# Fitting an antibody to a bacterial DNA-binding protein

Part helix and part loop, the site on this DNA-binding protein from Alphaproteobacteria posed a mixed chemical problem. Basic side chains sat among aromatic and aliphatic ones, so a binder had to bury nonpolar surface without stranding charges.

Target: MSNTPINEYIDTNQLAERTSIAVSTWTKHRLRGSGPAFKKVGRRCIYDWQEVVKWLDGQTRLSTSDAP

Starting antibody Fv: VH: QVQLLESGGKLVKPGGSLRLSCAASGFTFSYYPMIWIRQAPGKGLEWISYIASYGNVKIYADSLMGRFTISRDNAKNSLYLQMNSLRTEDTAVYYCARNVVIFTERPSLKFVIDHWGQGTLVTVSS VL: DIVMTQSPLSLPVTPGEPASISCRSSQSLLDDDGDNLLEWYLQKPGQSPQLLIYLASNRASGVPDRFSGSGSGTDFTLKISRVEAEDAGVYYCMQELGLPITFGGGTKVEIK

In silico complex, binder last:
Amino acid sequence: MSNTPINEYIDTNQLAERTSIAVSTWTKHRLRGSGPAFKKVGRRCIYDWQEVVKWLDGQTRLSTSDAP
Amino acid sequence: QVQLLESGGKLVKPGGSLRLSCAASGFTFSYYPMIWIRQAPGKGLEWISYIASYGNVKIYADSLMGRFTISRDNAKNSLYLQMNSLRTEDTAVYYCARNVVIFTERPSLKFVIDHWGQGTLVTVSS
Amino acid sequence: DIVMTQSPLSLPVTPGEPASISCRSSQSLLDDDGDNLLEWYLQKPGQSPQLLIYLASNRASGVPDRFSGSGSGTDFTLKISRVEAEDAGVYYCMQELGLPITFGGGTKVEIK
């Protein structure tokens, strides 16, 4: 029997804590449409942690191949 | 090599309209936000507009919102600027530019404008 | 809007001598991650701008090491240790901390 991962939704403060990237930086990426997918529930923005990890992996690959 | 080539600049009368194009090559266009910046003759640089990589977010300088529309066609590797109700103060060289996100060891997710096109001249005159 | 002020406006330089360009911002460009969100560009005569320095102090690919950027917060400096003829043009600082993106007024470097 394999363990099935639990979907984990986090808010922007939790995102900042886990990544060591400031809330203001994540907010800028949200406003510019350049960050990981998020959902609005009322006034809150929440992220699926697995999607954040995938997005970060994609950003690492871009920075490695296209750094200024 | 990254290449950006603007086209469509010409002489137009005040009140007229003009569509600028920017052809991108040498990179995966759909991965990057894009920017328009202009430079009036003998003057400095002025940011005009931003568009997210998939076109779902568009942001304009306050003074130009409503007259100019940014768009992109990722299948054609093309960026556009539709300019309406043109005025003499819109006379400038218009540049398209690529906006990259730097991801460093810190980590850091910061925007940098790393490549500019050659520019296309728009002259608005009677 | 964040106002970017460059000095001097014009800088005649003898080849082989150093040059220093100042850029000041009306508010701190140091973000909450500890990065200074300031870039330097060179626009050579008849050309479009090209990136020299990003995040205040990092040289872009292909930029000679005679160019260096320094500063933090509101005060930033671009130095050219030994100016060459190809360095002539207008230098601009730019901030991308917030929208609108804003540029300094430019510093024209002329080779005497």

Binder residues carry HC (heavy chain) or LC (light chain), and unprefixed residues belong to the target. Numbering is sequential along each chain. All structures and binding effects, however plausible, were computed rather than measured. Each trial edited the baseline, the best design so far.

## Trial 1

With HC A52L, HC D114R, LC D31E and LC E96S, the antibody was predicted to bind far less readily. No reliable pose emerged. Previously, HC A52 had rested against target G33, and LC E96 had formed a salt bridge with R32. Serine cannot supply that charge, and leucine may have crowded G33, but neither effect was isolated.

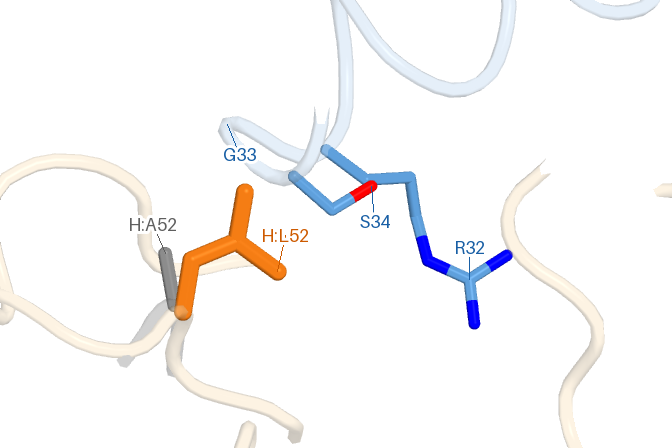
HC A52L laid onto the earlier pose near target R32, G33 and S34, with the old side chain gray, the new one orange and target residues blue. In every panel, a dashed line is a polar contact in that particular model; the text follows the consensus of the predictions, so the two can differ.

## Trial 2

Predicted binding after HC F111L, HC D114L, LC A60P and LC L97A was sharply reduced. HC F111 had lain against target K28, H29, R32 and S34, while the LC L97 backbone had hydrogen-bonded to K28. The variant could not be placed confidently, leaving the cause open.

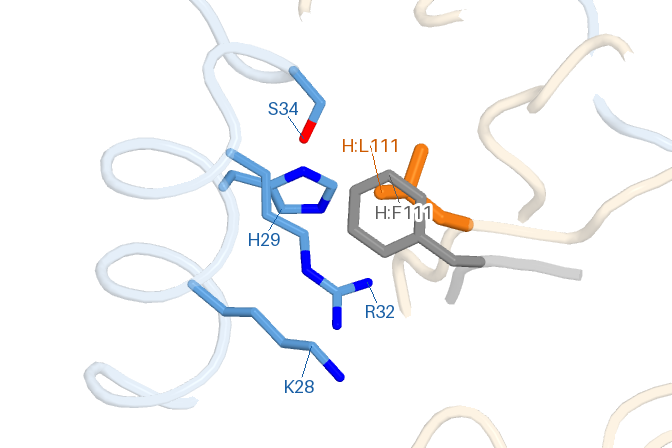
HC F111L with target K28, H29, R32 and S34.

## Trial 3

Once HC V101S, HC I102R, HC P107F and LC D33A were introduced, binding was expected to fall far below the baseline. The old heavy-chain residues had made nonpolar contacts with target H29, P68 and I21, respectively, and LC D33 had hydrogen-bonded to T25 and the A22 backbone. No dependable pose remained, perhaps because packing and polar anchoring were disturbed together.

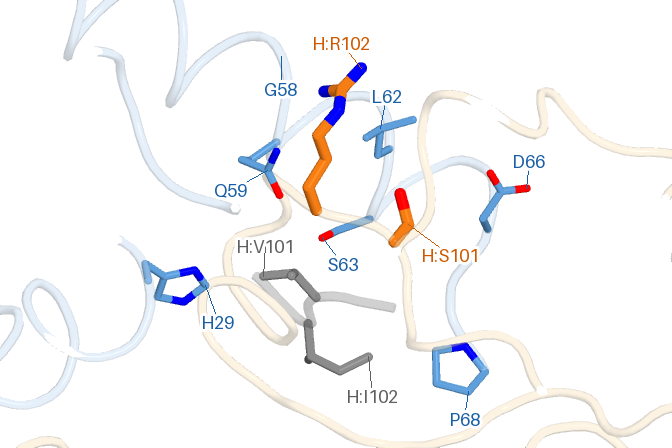
HC I102R and HC V101S laid onto the earlier pose near target H29, L62 and P68.

## Trial 4

The predicted interface with HC Y50W, HC D114N, LC D32Y and LC Y54G was much worse than the baseline's. HC Y50 had hydrogen-bonded to the target R32 backbone, LC D32 had done so to S24, and LC Y54 had covered P68. Tryptophan lacks tyrosine's hydroxyl and glycine offers no ring, but the uncertain pose prevented assigning blame.

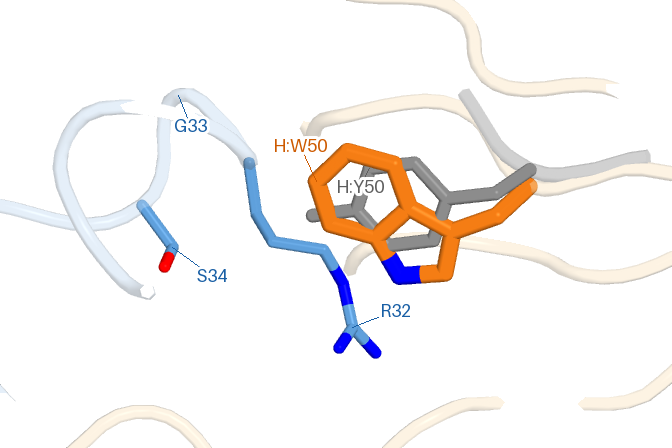
HC Y50W laid onto the earlier pose near target R32, G33 and S34.

## Trial 5

For HC Y32Q and HC Y54R, the prediction was stronger binding, and both edits entered the baseline. The glutamine kept tyrosine's hydrogen bond to target D66 without its packing, and HC position 54 made no steady contact before or after. HC F103 lost its hold on L56, T60 and S63. These contacts did not explain the gain.

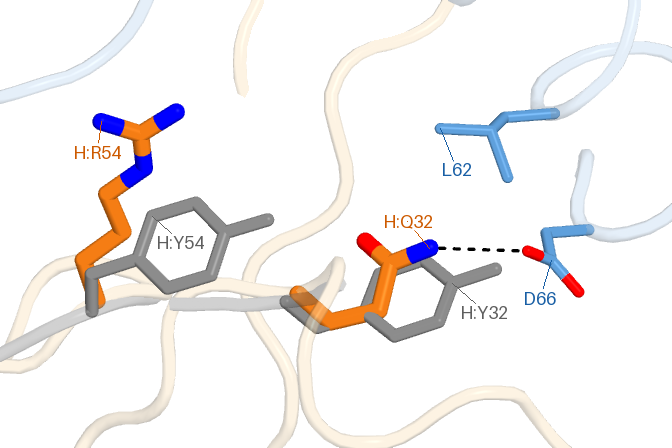
HC Y32Q and HC Y54R with target L62 and D66.

## Trial 6

The variant with HC Y31T, HC Y50W, HC R106D and HC S108T was dropped, with far weaker predicted binding. HC T31 lost tyrosine's contact with target L62. HC W50 still lay against R32 but no longer hydrogen-bonded to its backbone, and HC N99 also lost its bond to R32. HC positions 106 and 108 stayed peripheral. A loosened grip around R32 was one plausible cause.

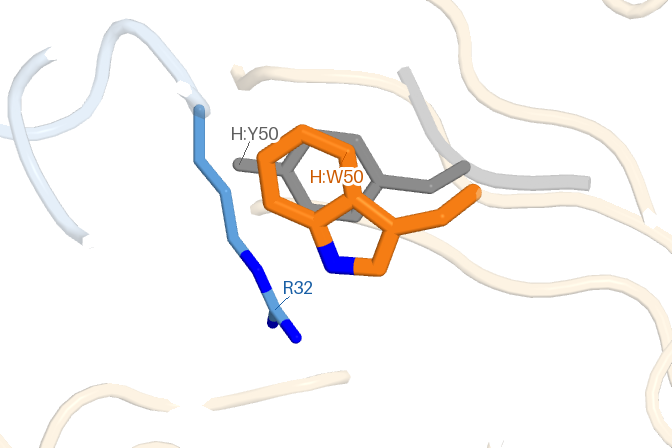
HC Y50W with target R32.

## Trial 7

Carrying HC V101M, HC F103I, HC R106K and LC D32N, the antibody was predicted to bind much less readily. HC V101 had contacted target H29, HC F103 had grazed S63, and LC D32 had hydrogen-bonded to S24. Although the edits were chemically modest, no trustworthy pose emerged to explain the loss.

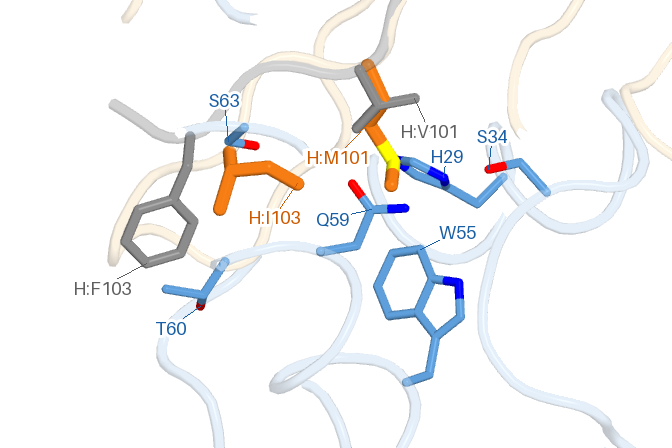
HC F103I and HC V101M laid onto the earlier pose near target H29, W55 and S63.

## Trial 8

Predicted binding after HC V101M, HC F103L, HC F111L and LC L37F improved, and all four were carried forward. The longer, flexible HC M101 reached beyond target H29 to S34 and W55. HC L103 lay against R61 and formed backbone-to-backbone hydrogen bonds with T60 and L62. HC L111 kept H29 and S34 but gave up K28 and R32, while LC F37, like the leucine before it, only brushed K28.

The heavy-chain CDR3 loop seemed to fit better as a whole. HC V101M and HC F111L had each appeared in a much poorer variant, so their value probably depended on the accompanying edits.

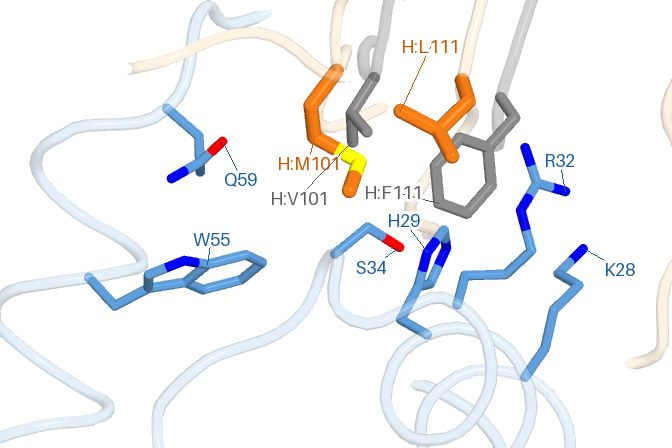
HC F111L and HC V101M with target H29, R32, S34 and W55.

## Trial 9

Once HC Y31N and HC S53A were made, binding was expected to stay about level, and the baseline stood. Neither position held the target steadily before or after, HC Y31 having lost L62 in trial 8.

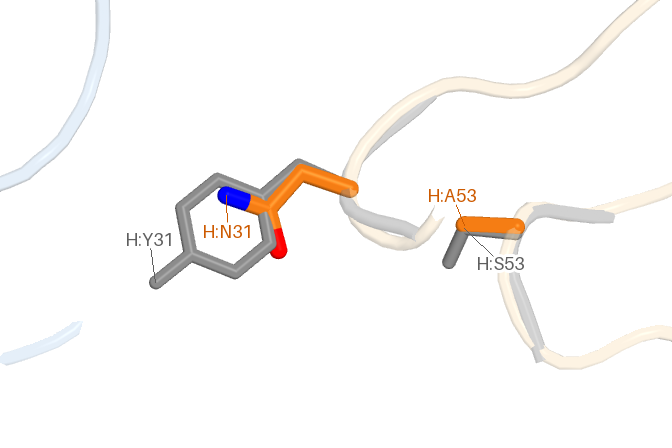
HC Y31N and HC S53A, with no target residue close enough to draw.

## Trial 10

The predicted interface with HC N99D, HC P107G, HC L111M and LC F37A was far worse. HC D99 turned a hydrogen bond with target R32 into a salt bridge, and HC M111 also reached R32. However, HC G107 surrendered most of proline's contact with S20 and I21, and LC A37 no longer reached K28. HC M101 lost H29, and HC L103 lost its bond to T60. Glycine may have slackened the loop; the new salt bridge did not rescue the variant.

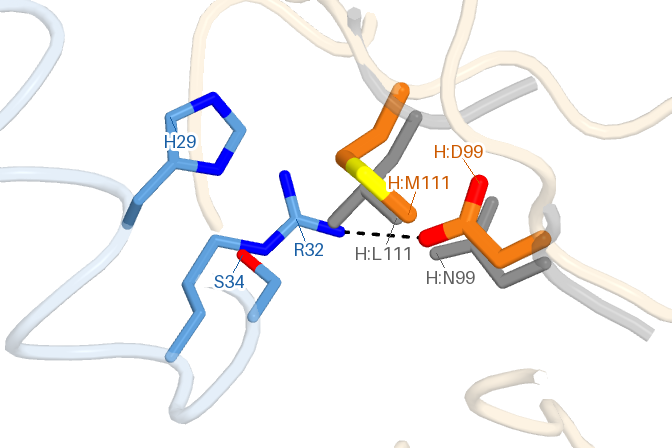
HC L111M and HC N99D with target H29, R32 and S34.

## Trial 11

For HC Y31N, HC S53A, HC N56D and HC N99M, predicted binding went up, giving a new baseline. None of the new residues contacted the target steadily. HC M99 even forfeited the hydrogen bond to target R32, although HC L109 gained contact with T25. Since the first two edits had been neutral in trial 9, the benefit probably involved HC N56D, HC N99M or both, perhaps through loop shape.

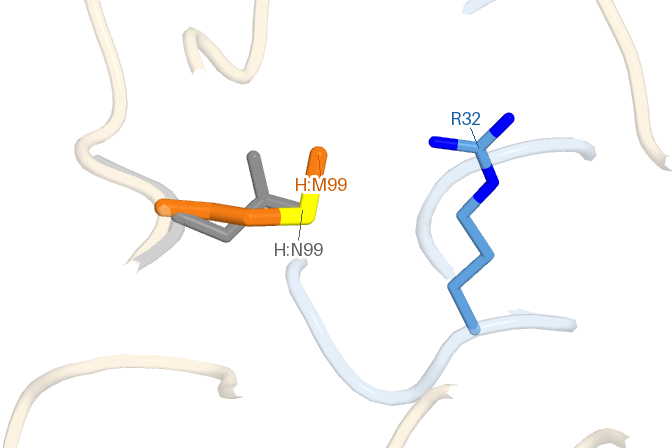
HC N99M with target R32.

## Trial 12

The variant with HC V57M, HC L109A, LC D33W and LC L99E was set aside, with much weaker predicted binding and no credible pose. HC L109 had nestled among target I21, T25, W26, H29 and W55, a space alanine could hardly fill. LC D33 had bonded to A22 and T25, while HC V57 and LC L99 had flanked R32. Any of these changes could have contributed.

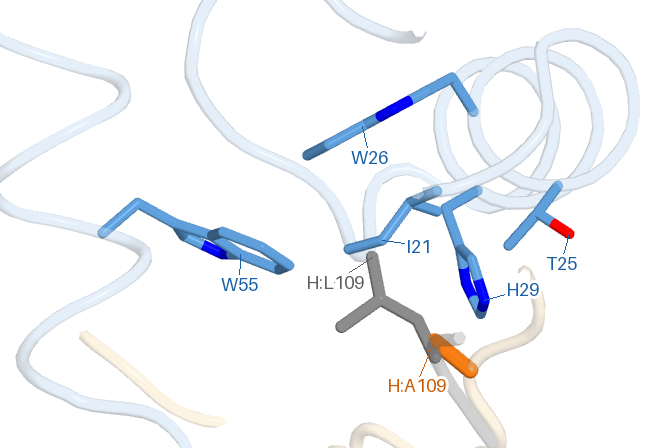
HC L109A with target I21, T25, W26, H29 and W55.

## Trial 13

With HC V57I, HC M101L, LC D33T and LC S61Q, the antibody was predicted to bind less readily. HC I57 preserved contact with target R32, but the shorter HC L101 kept only W55, and LC T33 lost aspartate's hydrogen bonds to A22 and T25. These losses apparently outweighed the new bonds from LC Q61 to the S65 and A67 backbone.

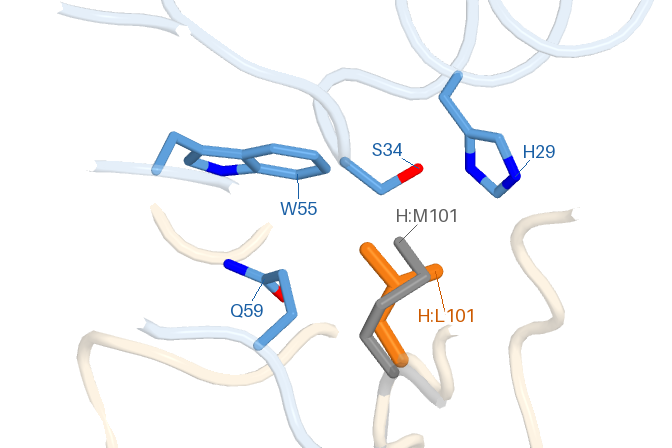
HC M101L with target H29, S34 and W55.

## Trial 14

Predicted binding after LC D32N and LC N58V was essentially unchanged, so neither was adopted. LC N32 retained the hydrogen bond to target S24, suggesting that it needed no negative charge. LC V58 touched L62 as asparagine had.

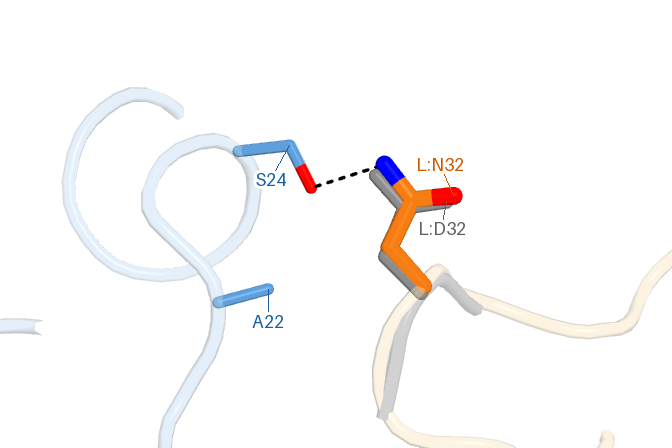
LC D32N with target A22 and S24.

## Trial 15

Once HC L109Y, HC D114G, LC F37L and LC L97S were introduced, binding was expected to decrease. HC Y109 kept its backbone bond to target H29 but traded packing against T25, W26 and H29 for L56, Q59 and a hydrogen bond to T60. HC I102 and HC L103 both lost their contacts with T60, as though the larger ring had displaced them. HC G114 lost P68, while the light-chain edits left their K28 contacts intact.

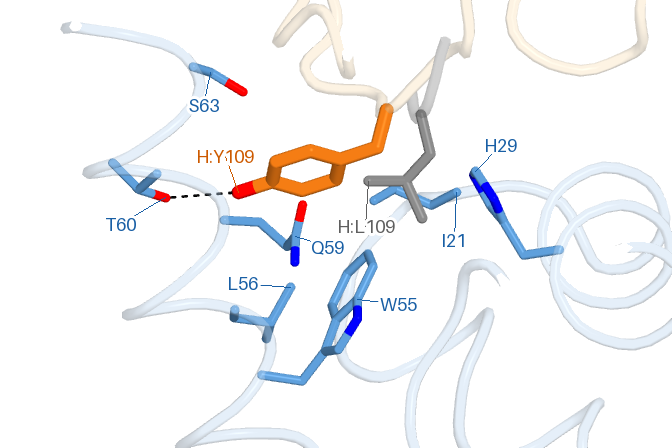
HC L109Y with target I21, H29, W55 and T60.

## What the target wanted

The best design came from trial 11, with a confidently modelled interface and far better predicted binding than the start. It carried HC Y31N, Y32Q, S53A, Y54R, N56D, N99M, V101M, F103L and F111L, plus LC L37F.

Final sequence: VH: QVQLLESGGKLVKPGGSLRLSCAASGFTFSNQPMIWIRQAPGKGLEWISYIAARGDVKIYADSLMGRFTISRDNAKNSLYLQMNSLRTEDTAVYYCARMVMILTERPSLKLVIDHWGQGTLVTVSS VL: DIVMTQSPLSLPVTPGEPASISCRSSQSLLDDDGDNFLEWYLQKPGQSPQLLIYLASNRASGVPDRFSGSGSGTDFTLKISRVEAEDAGVYYCMQELGLPITFGGGTKVEIK

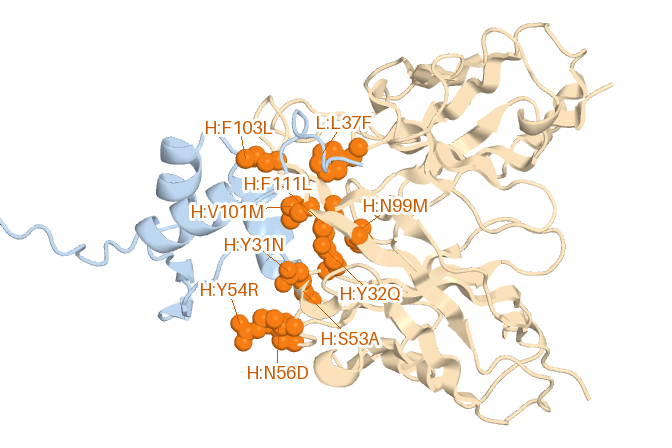
The final complex, with the target pale blue, the binder pale orange and side chains differing from the start as orange spheres.

The predictions favored a nonpolar heavy-chain CDR3: HC L109 and HC M101 against target H29 and W55, HC P107 on I21, and HC I102 and HC L103 along T60 to L62. Around this core, they favored HC Y50's hydroxyl and LC E96's charge at R32, LC D33's carboxylate at A22 and T25, and a hydrogen-bonding side chain at LC position 32 for S24.

Because edits came in groups, single-position lessons remained inferences. Still, the predictions argued against shrinking or enlarging HC L109, and against replacing HC Y50, HC P107, HC D114 or LC D33, since every variant that did so fared worse.